# Design review: a nanobody against an Omnitrophica nucleotidyltransferase domain

The starting design is a 113-residue nanobody (VHH) modelled against a nucleotidyltransferase domain-containing protein from an Omnitrophica bacterium. Every structure and effect described here comes from computational prediction, and no binding has been measured.

Target sequence: MVKTKPQLRAIVKRLVAQLEEKSIFVQKLILFGSYVTGKAEEYSDMDIAVISDSFRGKGILKRQELLGEALYSLGEPIEALGYTVSEYRNIKPASFLSEIISSGKVIYSKN

Starting design: DVQLQASGGGSVQAGGSLRLSCVASQNVIRNALVGWYRQVPGSQRERVALIDGDFTNYAGSVEGRFTISRDNAKNSIYLQMNNLKPEDSAVYYCRANFWDSYWGQGTQVTVSS

Predicted structure:
Amino acid sequence: MVKTKPQLRAIVKRLVAQLEEKSIFVQKLILFGSYVTGKAEEYSDMDIAVISDSFRGKGILKRQELLGEALYSLGEPIEALGYTVSEYRNIKPASFLSEIISSGKVIYSKN
Amino acid sequence: DVQLQASGGGSVQAGGSLRLSCVASQNVIRNALVGWYRQVPGSQRERVALIDGDFTNYAGSVEGRFTISRDNAKNSIYLQMNNLKPEDSAVYYCRANFWDSYWGQGTQVTVSS
Repeated sequence: MVKTKPQLRAIVKRLVAQLEEKSIFVQKLILFGSYVTGKAEEYSDMDIAVISDSFRGKGILKRQELLGEALYSLGEPIEALGYTVSEYRNIKPASFLSEIISSGKVIYSKN
Repeated sequence: DVQLQASGGGSVQAGGSLRLSCVASQNVIRNALVGWYRQVPGSQRERVALIDGDFTNYAGSVEGRFTISRDNAKNSIYLQMNNLKPEDSAVYYCRANFWDSYWGQGTQVTVSS
């Protein structure tokens, strides 16, 4: 069964809390991929972009490590990508982040 | 239901200015990623400008000529378009994105040489 909106909202609350427990302070979450395109199936991962200044100065592998640690105990099939606030502010044309912003759904915003 | 009403389009000669407005029927703009997009027939919708809190981002083709702004108290998003060029001709759509993506109905901008 594909996650419903109430289930997604509950998962987002838990995700933000788990990330903060690991000192990842979230500015924004953007849902993308199959959950947004309507092609999600029962075991589809939720694709989430995590915008956080906690990733500043960290390479891709380190961001994935930190996200994996936070996601391990959540028990949900989430694929997460980490971006800094600077990367979010300075969207490069034709980048994957540009596509995420254009087609994705903002599901959390700290402001 | 939430509705976004776009207005302010029209015909103008190159070098002219237009101000687009987009009014939301509910308070959906304050926490949303808001923006303006444009589309010419046969092409994909192109991002023109975004505003998120105090941060703005512009497509390179409009930077320095267009200014996005918002008024949360009036549930409104604006696009000031200066020094318009024929290639700016398109239908302009406003968008507010927070859990749901709300789109305006579009407003036509036509710039003649």

Positions are numbered sequentially along each chain, without an antibody numbering scheme.

The binder's CDR3 runs along a target strand spanning K105 to Y108. Binder N97 and W99 hydrogen bond to the strand's backbone, F98 rests against its side chains, and L33 from CDR1 touches target V106. W99 and D100 also reach the helix carrying target K5, while binder R95 meets the end of another helix, around target S102. Nearby, CDR2 residues D52, F55 and N57 engage target K28, Y88 and R89, and framework residue R47 contacts target I91 and S98.

## The helix end and the turn at target G104

The first candidate changes R to E at position 95, and predicted affinity rises. At the base of CDR3, the arginine hydrogen bonds to the backbone of target I101, S102 and G104. The glutamate makes no lasting contact with the target, and binder N97 also stops resting against target V106.

Since contacts are only lost, they do not explain the gain. One possibility is that arginine is costly to bury here despite its hydrogen bonds. E95 is carried forward.

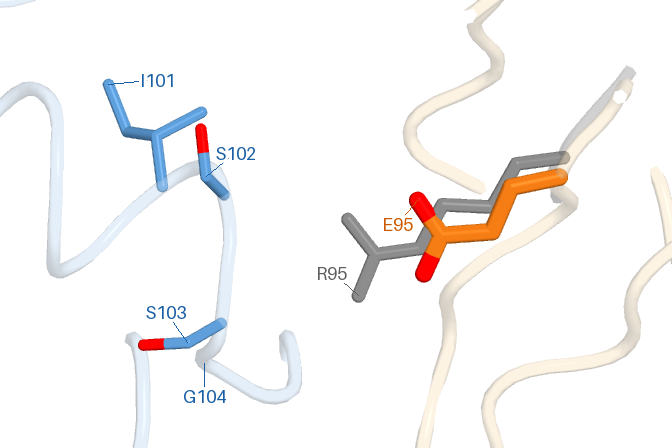
R to E at position 95 beside target I101, S102, S103 and G104, with the old side chain in gray, the new one in orange and target residues in blue. Here and below, any dashes link polar atoms that lie close in one sampled model; only those that persist from model to model count as bonds in the text.

Changing S to N at position 101 is predicted to be neutral. This CDR3 serine only grazes target G104 and K105. The longer asparagine reaches the backbone of G104 with a hydrogen bond, and binder N97 regains its contact with target V106. An exposed hydrogen bond may gain little over the one to water that it replaces. The best design so far keeps its serine.

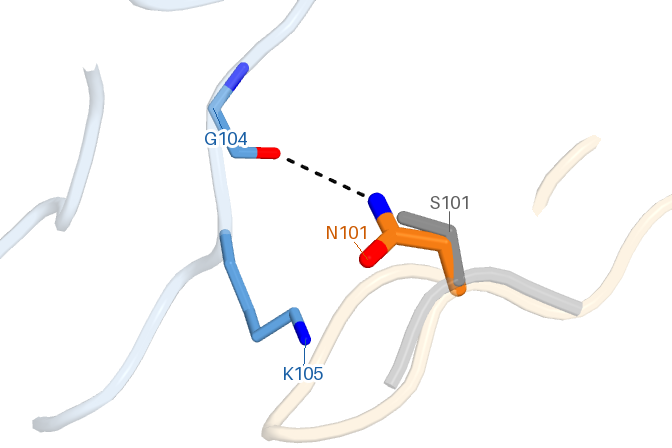
S to N at position 101, with target G104 and K105.

With V to L at position 34 and S to H at position 101 together, the modelled interface improves. Histidine goes beyond serine's glancing contact, hydrogen bonding to the backbone of target S103 and G104 and lying against target K105. Binder N97 again recovers its contact with target V106.

Position 34, in CDR1, has no persistent target contact as either valine or leucine. The visible gains are thus around the histidine, but leucine could be helping from within the nanobody fold, so the credit cannot be divided. Both changes are kept.

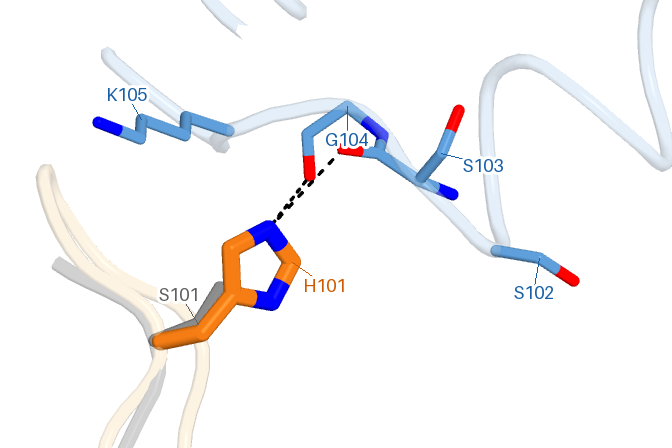
S to H at position 101, with target S102, S103, G104 and K105.

## CDR2 beside target K28 and Y88

Replacing D with Y at position 52 makes predicted affinity fall sharply. The aspartate forms a salt bridge with target K28, and both hydrogen bonds to and rests against target Y88. With tyrosine, the prediction no longer settles on a reliable binding arrangement, so there are no new contacts to read. A small acid suits a lysine and a tyrosine hydroxyl, and a bulky neutral ring probably loses the charge pairing while crowding the site. D52 stays.

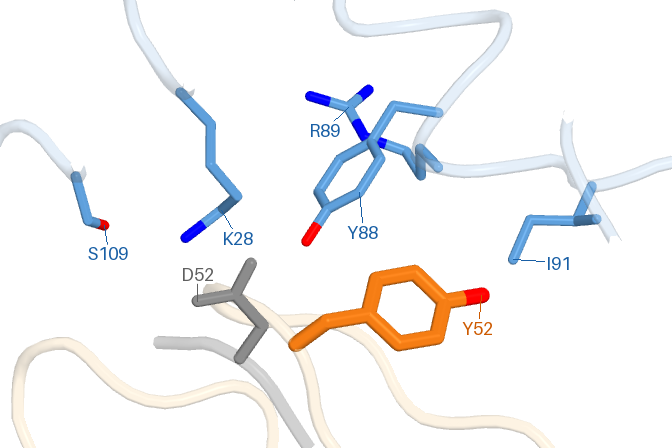
D to Y at position 52, with target K28, Y88, R89, I91 and S109.

## CDR3 along the target strand

A candidate with F to T at position 98 ranks lower than the best design so far. The phenylalanine lies across target V106 and Y108, whereas threonine only brushes target K105 and V106. Its neighbours suffer too: binder W99 loses its hydrogen bond to the backbone of target I107, and binder H101 loses those to target S103 and G104. The ring appears to cover a hydrophobic patch and to help position the surrounding loop, so F98 is retained.

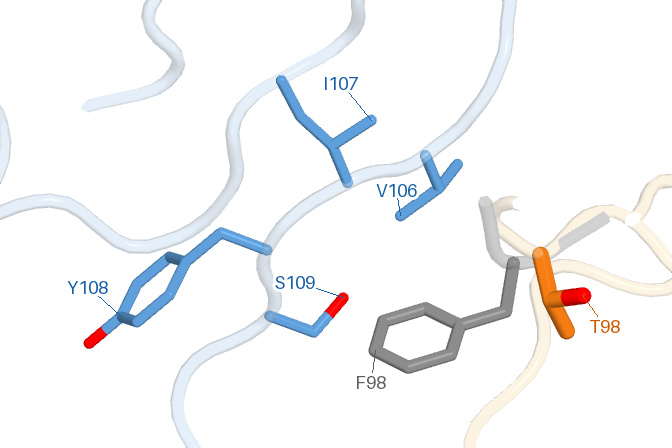
F to T at position 98, with target V106, I107, Y108 and S109.

Changing W to G at position 99 is predicted to be deleterious. Tryptophan fits between a helix and the strand, touching target K5, L8, R9, V12 and I107, and it hydrogen bonds to the backbone of I107. Glycine keeps only the backbone-to-backbone hydrogen bond with target V106. That pairing evidently survives without a side chain, so the cost probably comes from emptying the largely hydrophobic pocket. The change is dropped.

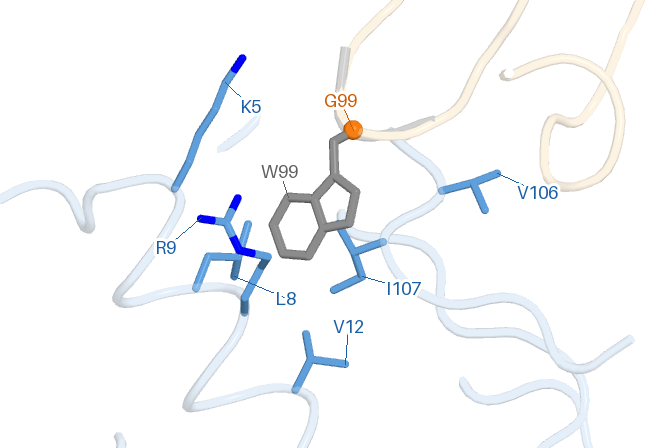
W to G at position 99, with target K5, L8, R9, V12, V106 and I107.

The next candidate combines N to Y at position 97 with H to L at position 101, and predicted affinity decreases steeply. In the best design so far, N97 hydrogen bonds to the backbone of target G104 and V106, and H101 to that of target S103 and G104. The double variant cannot be placed on the target with confidence. Leucine has no polar side-chain group and tyrosine is much larger than asparagine, so either could disrupt this region. Neither is kept.

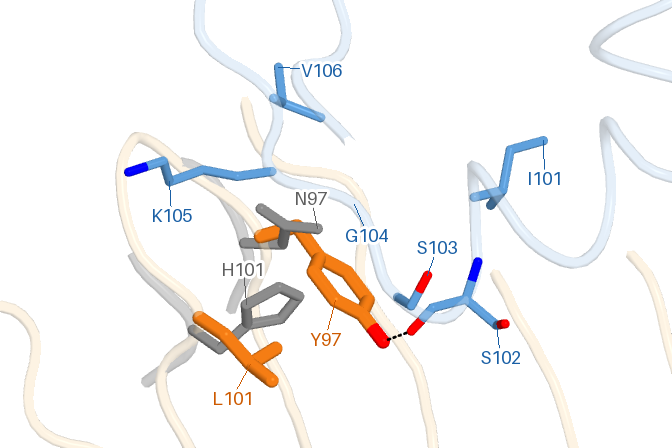
N to Y at position 97 and H to L at position 101, with the target stretch from I101 to V106.

With N to H at position 97 alone, the modelled interface deteriorates markedly. The local contacts look healthy: histidine keeps the hydrogen bonds to target G104 and V106, still touches V106 and adds contact with target K105. Binder W99 even gains a backbone hydrogen bond to K105.

However, binder H101 loses both its contact with K105 and its hydrogen bond to target S103. These shifts hardly account for so large a drop, though they suggest that a ring at 97 crowds its neighbours. Asparagine remains.

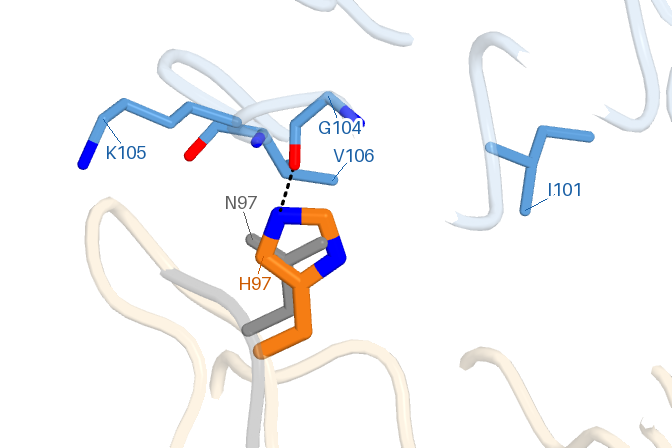
N to H at position 97, with target I101, G104, K105 and V106.

## The hydrophobic contacts around target V106

Pairing L to I at position 33 with W to M at position 99 lowers predicted affinity. Isoleucine preserves leucine's contact with target V106 and adds one with target Y88. Methionine keeps the backbone pairing with V106 and touches target L8 and I107, but it gives up target K5, R9 and V12 and the hydrogen bond to I107.

A slender side chain filling only part of the pocket is the likelier cause, in line with the glycine result, although neither change is tested alone. Both are set aside.

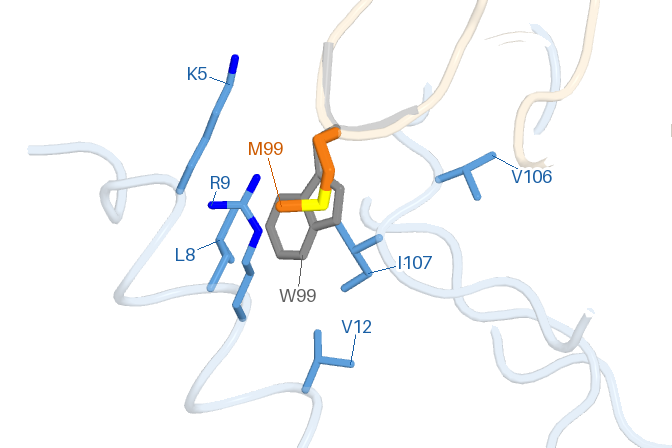
W to M at position 99, with target K5, L8, R9, V12, V106 and I107.

Changing L to G at position 33 is predicted to be strongly deleterious. Leucine sits against target V106, which glycine scarcely reaches. Elsewhere, binder R47 loses a hydrogen bond to target S102, and binder H101 comes away from target K105. These wider losses suggest that leucine helps seat the whole binder, and glycine may also loosen CDR1. L33 is retained.

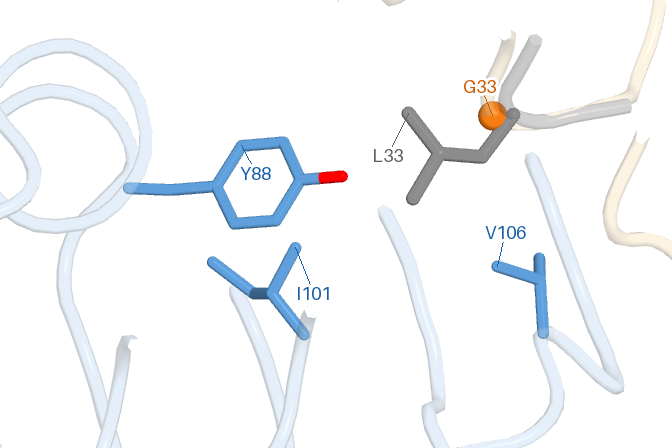
L to G at position 33, with target Y88, I101 and V106.

## The turn and the adjoining strand

When H is changed to K at position 101, predicted affinity increases. Like histidine, lysine lies against target K105 and hydrogen bonds to the backbone of target G104, but it bonds to target S102 in place of S103. Backbone carbonyls at the end of a helix are good partners for a positive amine, and lysine's flexible chain may reach them more comfortably than a ring does. K101 joins E95 and L34 in the best design so far.

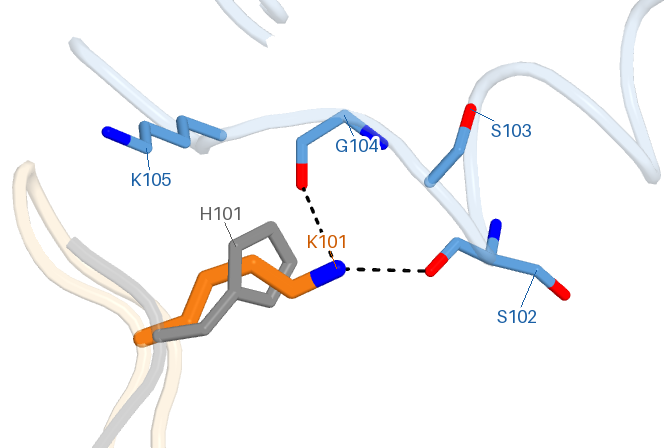
H to K at position 101, with target S102, S103, G104 and K105.

A candidate carrying L to Y at position 33 and F to Y at position 98 ranks far lower. Y33 keeps contact with target V106 and extends to target I101, while Y98 touches V106 but loses phenylalanine's contact with target Y108. Extra bulk at 33, a poorly placed hydroxyl at 98, or crowding of both rings around V106 could be responsible. The effects cannot be separated, and neither change is adopted.

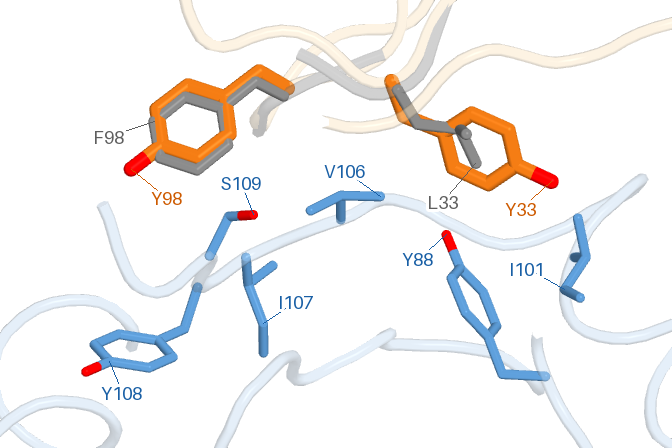
F to Y at position 98 and L to Y at position 33, with target Y88, I101 and V106 to S109.

Changing N to Y at position 97, this time alone, brings a large fall in predicted affinity. Asparagine's hydrogen bonds to target G104 and V106 give way to a model with no dependable docking position. Tyrosine is therefore enough to cause this, and could account for the earlier double variant without saying anything about leucine at 101. Together with the histidine result, it points to a tight site suited to a compact amide. N97 stays.

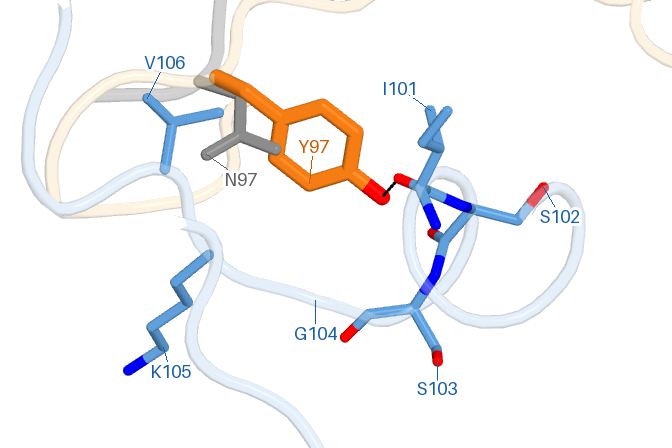
N to Y at position 97, with the target stretch from I101 to V106.

## The CDR3 tip between the strand and target K5

With D to G at position 100, the modelled interface deteriorates. Aspartate forms a salt bridge with target K5, whereas glycine makes only a fleeting contact with target K105. Binder K101 gains contact with target S103, without making up the difference. Glycine removes the whole side chain and frees the backbone, so the cost may lie in a looser loop and need not come from the lost charge. The change is not kept.

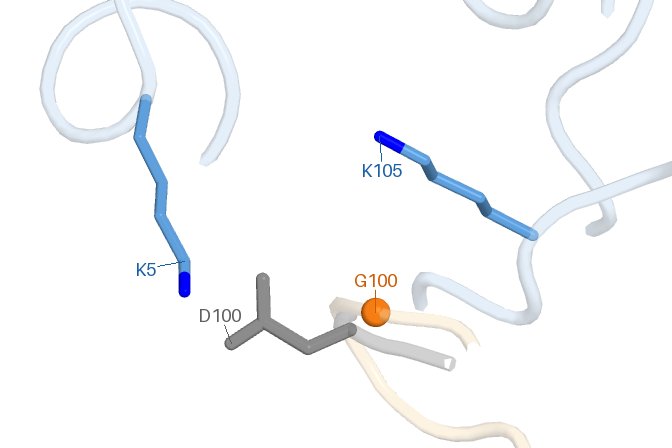
D to G at position 100, with target K5 and K105.

Substituting F with P at position 98 makes the design rank much lower. Proline loses target Y108 and hardly touches target V106, and binder W99 loses its hydrogen bonds to the backbone of V106 and I107. Like threonine, proline leaves the patch uncovered. Its constrained backbone probably also pulls the loop out of its pairing with the strand, which would explain the heavier penalty. F98 remains.

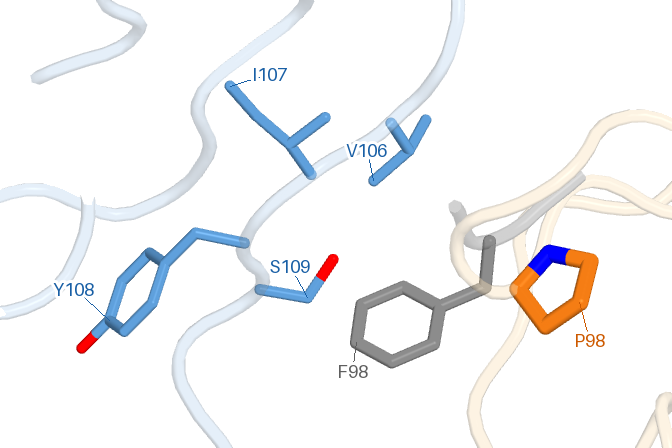
F to P at position 98, with target V106, I107, Y108 and S109.

Changing D to T at position 100 leaves predicted affinity essentially unchanged. The salt bridge with target K5 shrinks to a slight touch, while binder K101 gains a hydrogen bond to the backbone of target S103. The salt bridge thus seems dispensable, or easily compensated, which supports loop flexibility as the problem with glycine. The best design so far keeps D100.

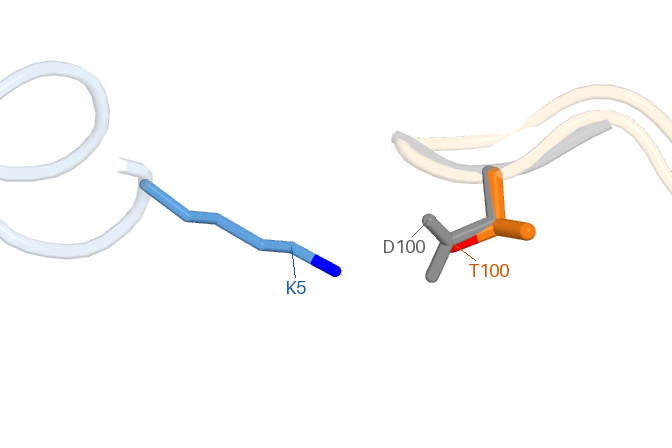
D to T at position 100, with target K5.

## What this target wants from a binder

The best design overall carries V to L at position 34, R to E at position 95 and S to K at position 101. It ranks far higher than the start, and its interface is predicted with confidence.

Final design: DVQLQASGGGSVQAGGSLRLSCVASQNVIRNALLGWYRQVPGSQRERVALIDGDFTNYAGSVEGRFTISRDNAKNSIYLQMNNLKPEDSAVYYCEANFWDKYWGQGTQVTVSS

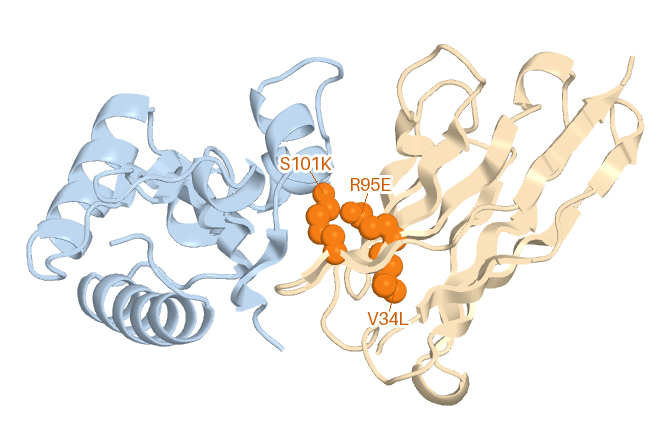
The whole final complex, with the target in pale blue, the binder in pale orange and the side chains that differ from the start as orange spheres.

The predictions favor a CDR3 that pairs with the target backbone around G104 to I107 and covers the hydrophobic surfaces alongside. That means a compact amide at binder position 97, phenylalanine at 98 across target V106 and Y108, and tryptophan at 99 filling the pocket by target L8, V12 and I107. They also favor a mid-sized aliphatic residue at 33 against target V106, and a small acid at 52 facing target K28 and Y88.

At the edge of the site, lysine is the preferred residue at 101, where it reaches the backbone at the helix end. Glutamate is preferred to arginine at 95 despite making no lasting contact, and position 100 accepts aspartate or threonine. The separate value of leucine at 34 is unknown.

The predictions argue against rings at 97, tyrosine at 52, threonine or proline at 98, and glycine at 33, 99 or 100. Added contacts alone are a poor guide here, and the higher-ranking designs leave the central fit around target V106 intact while changing the residues around it.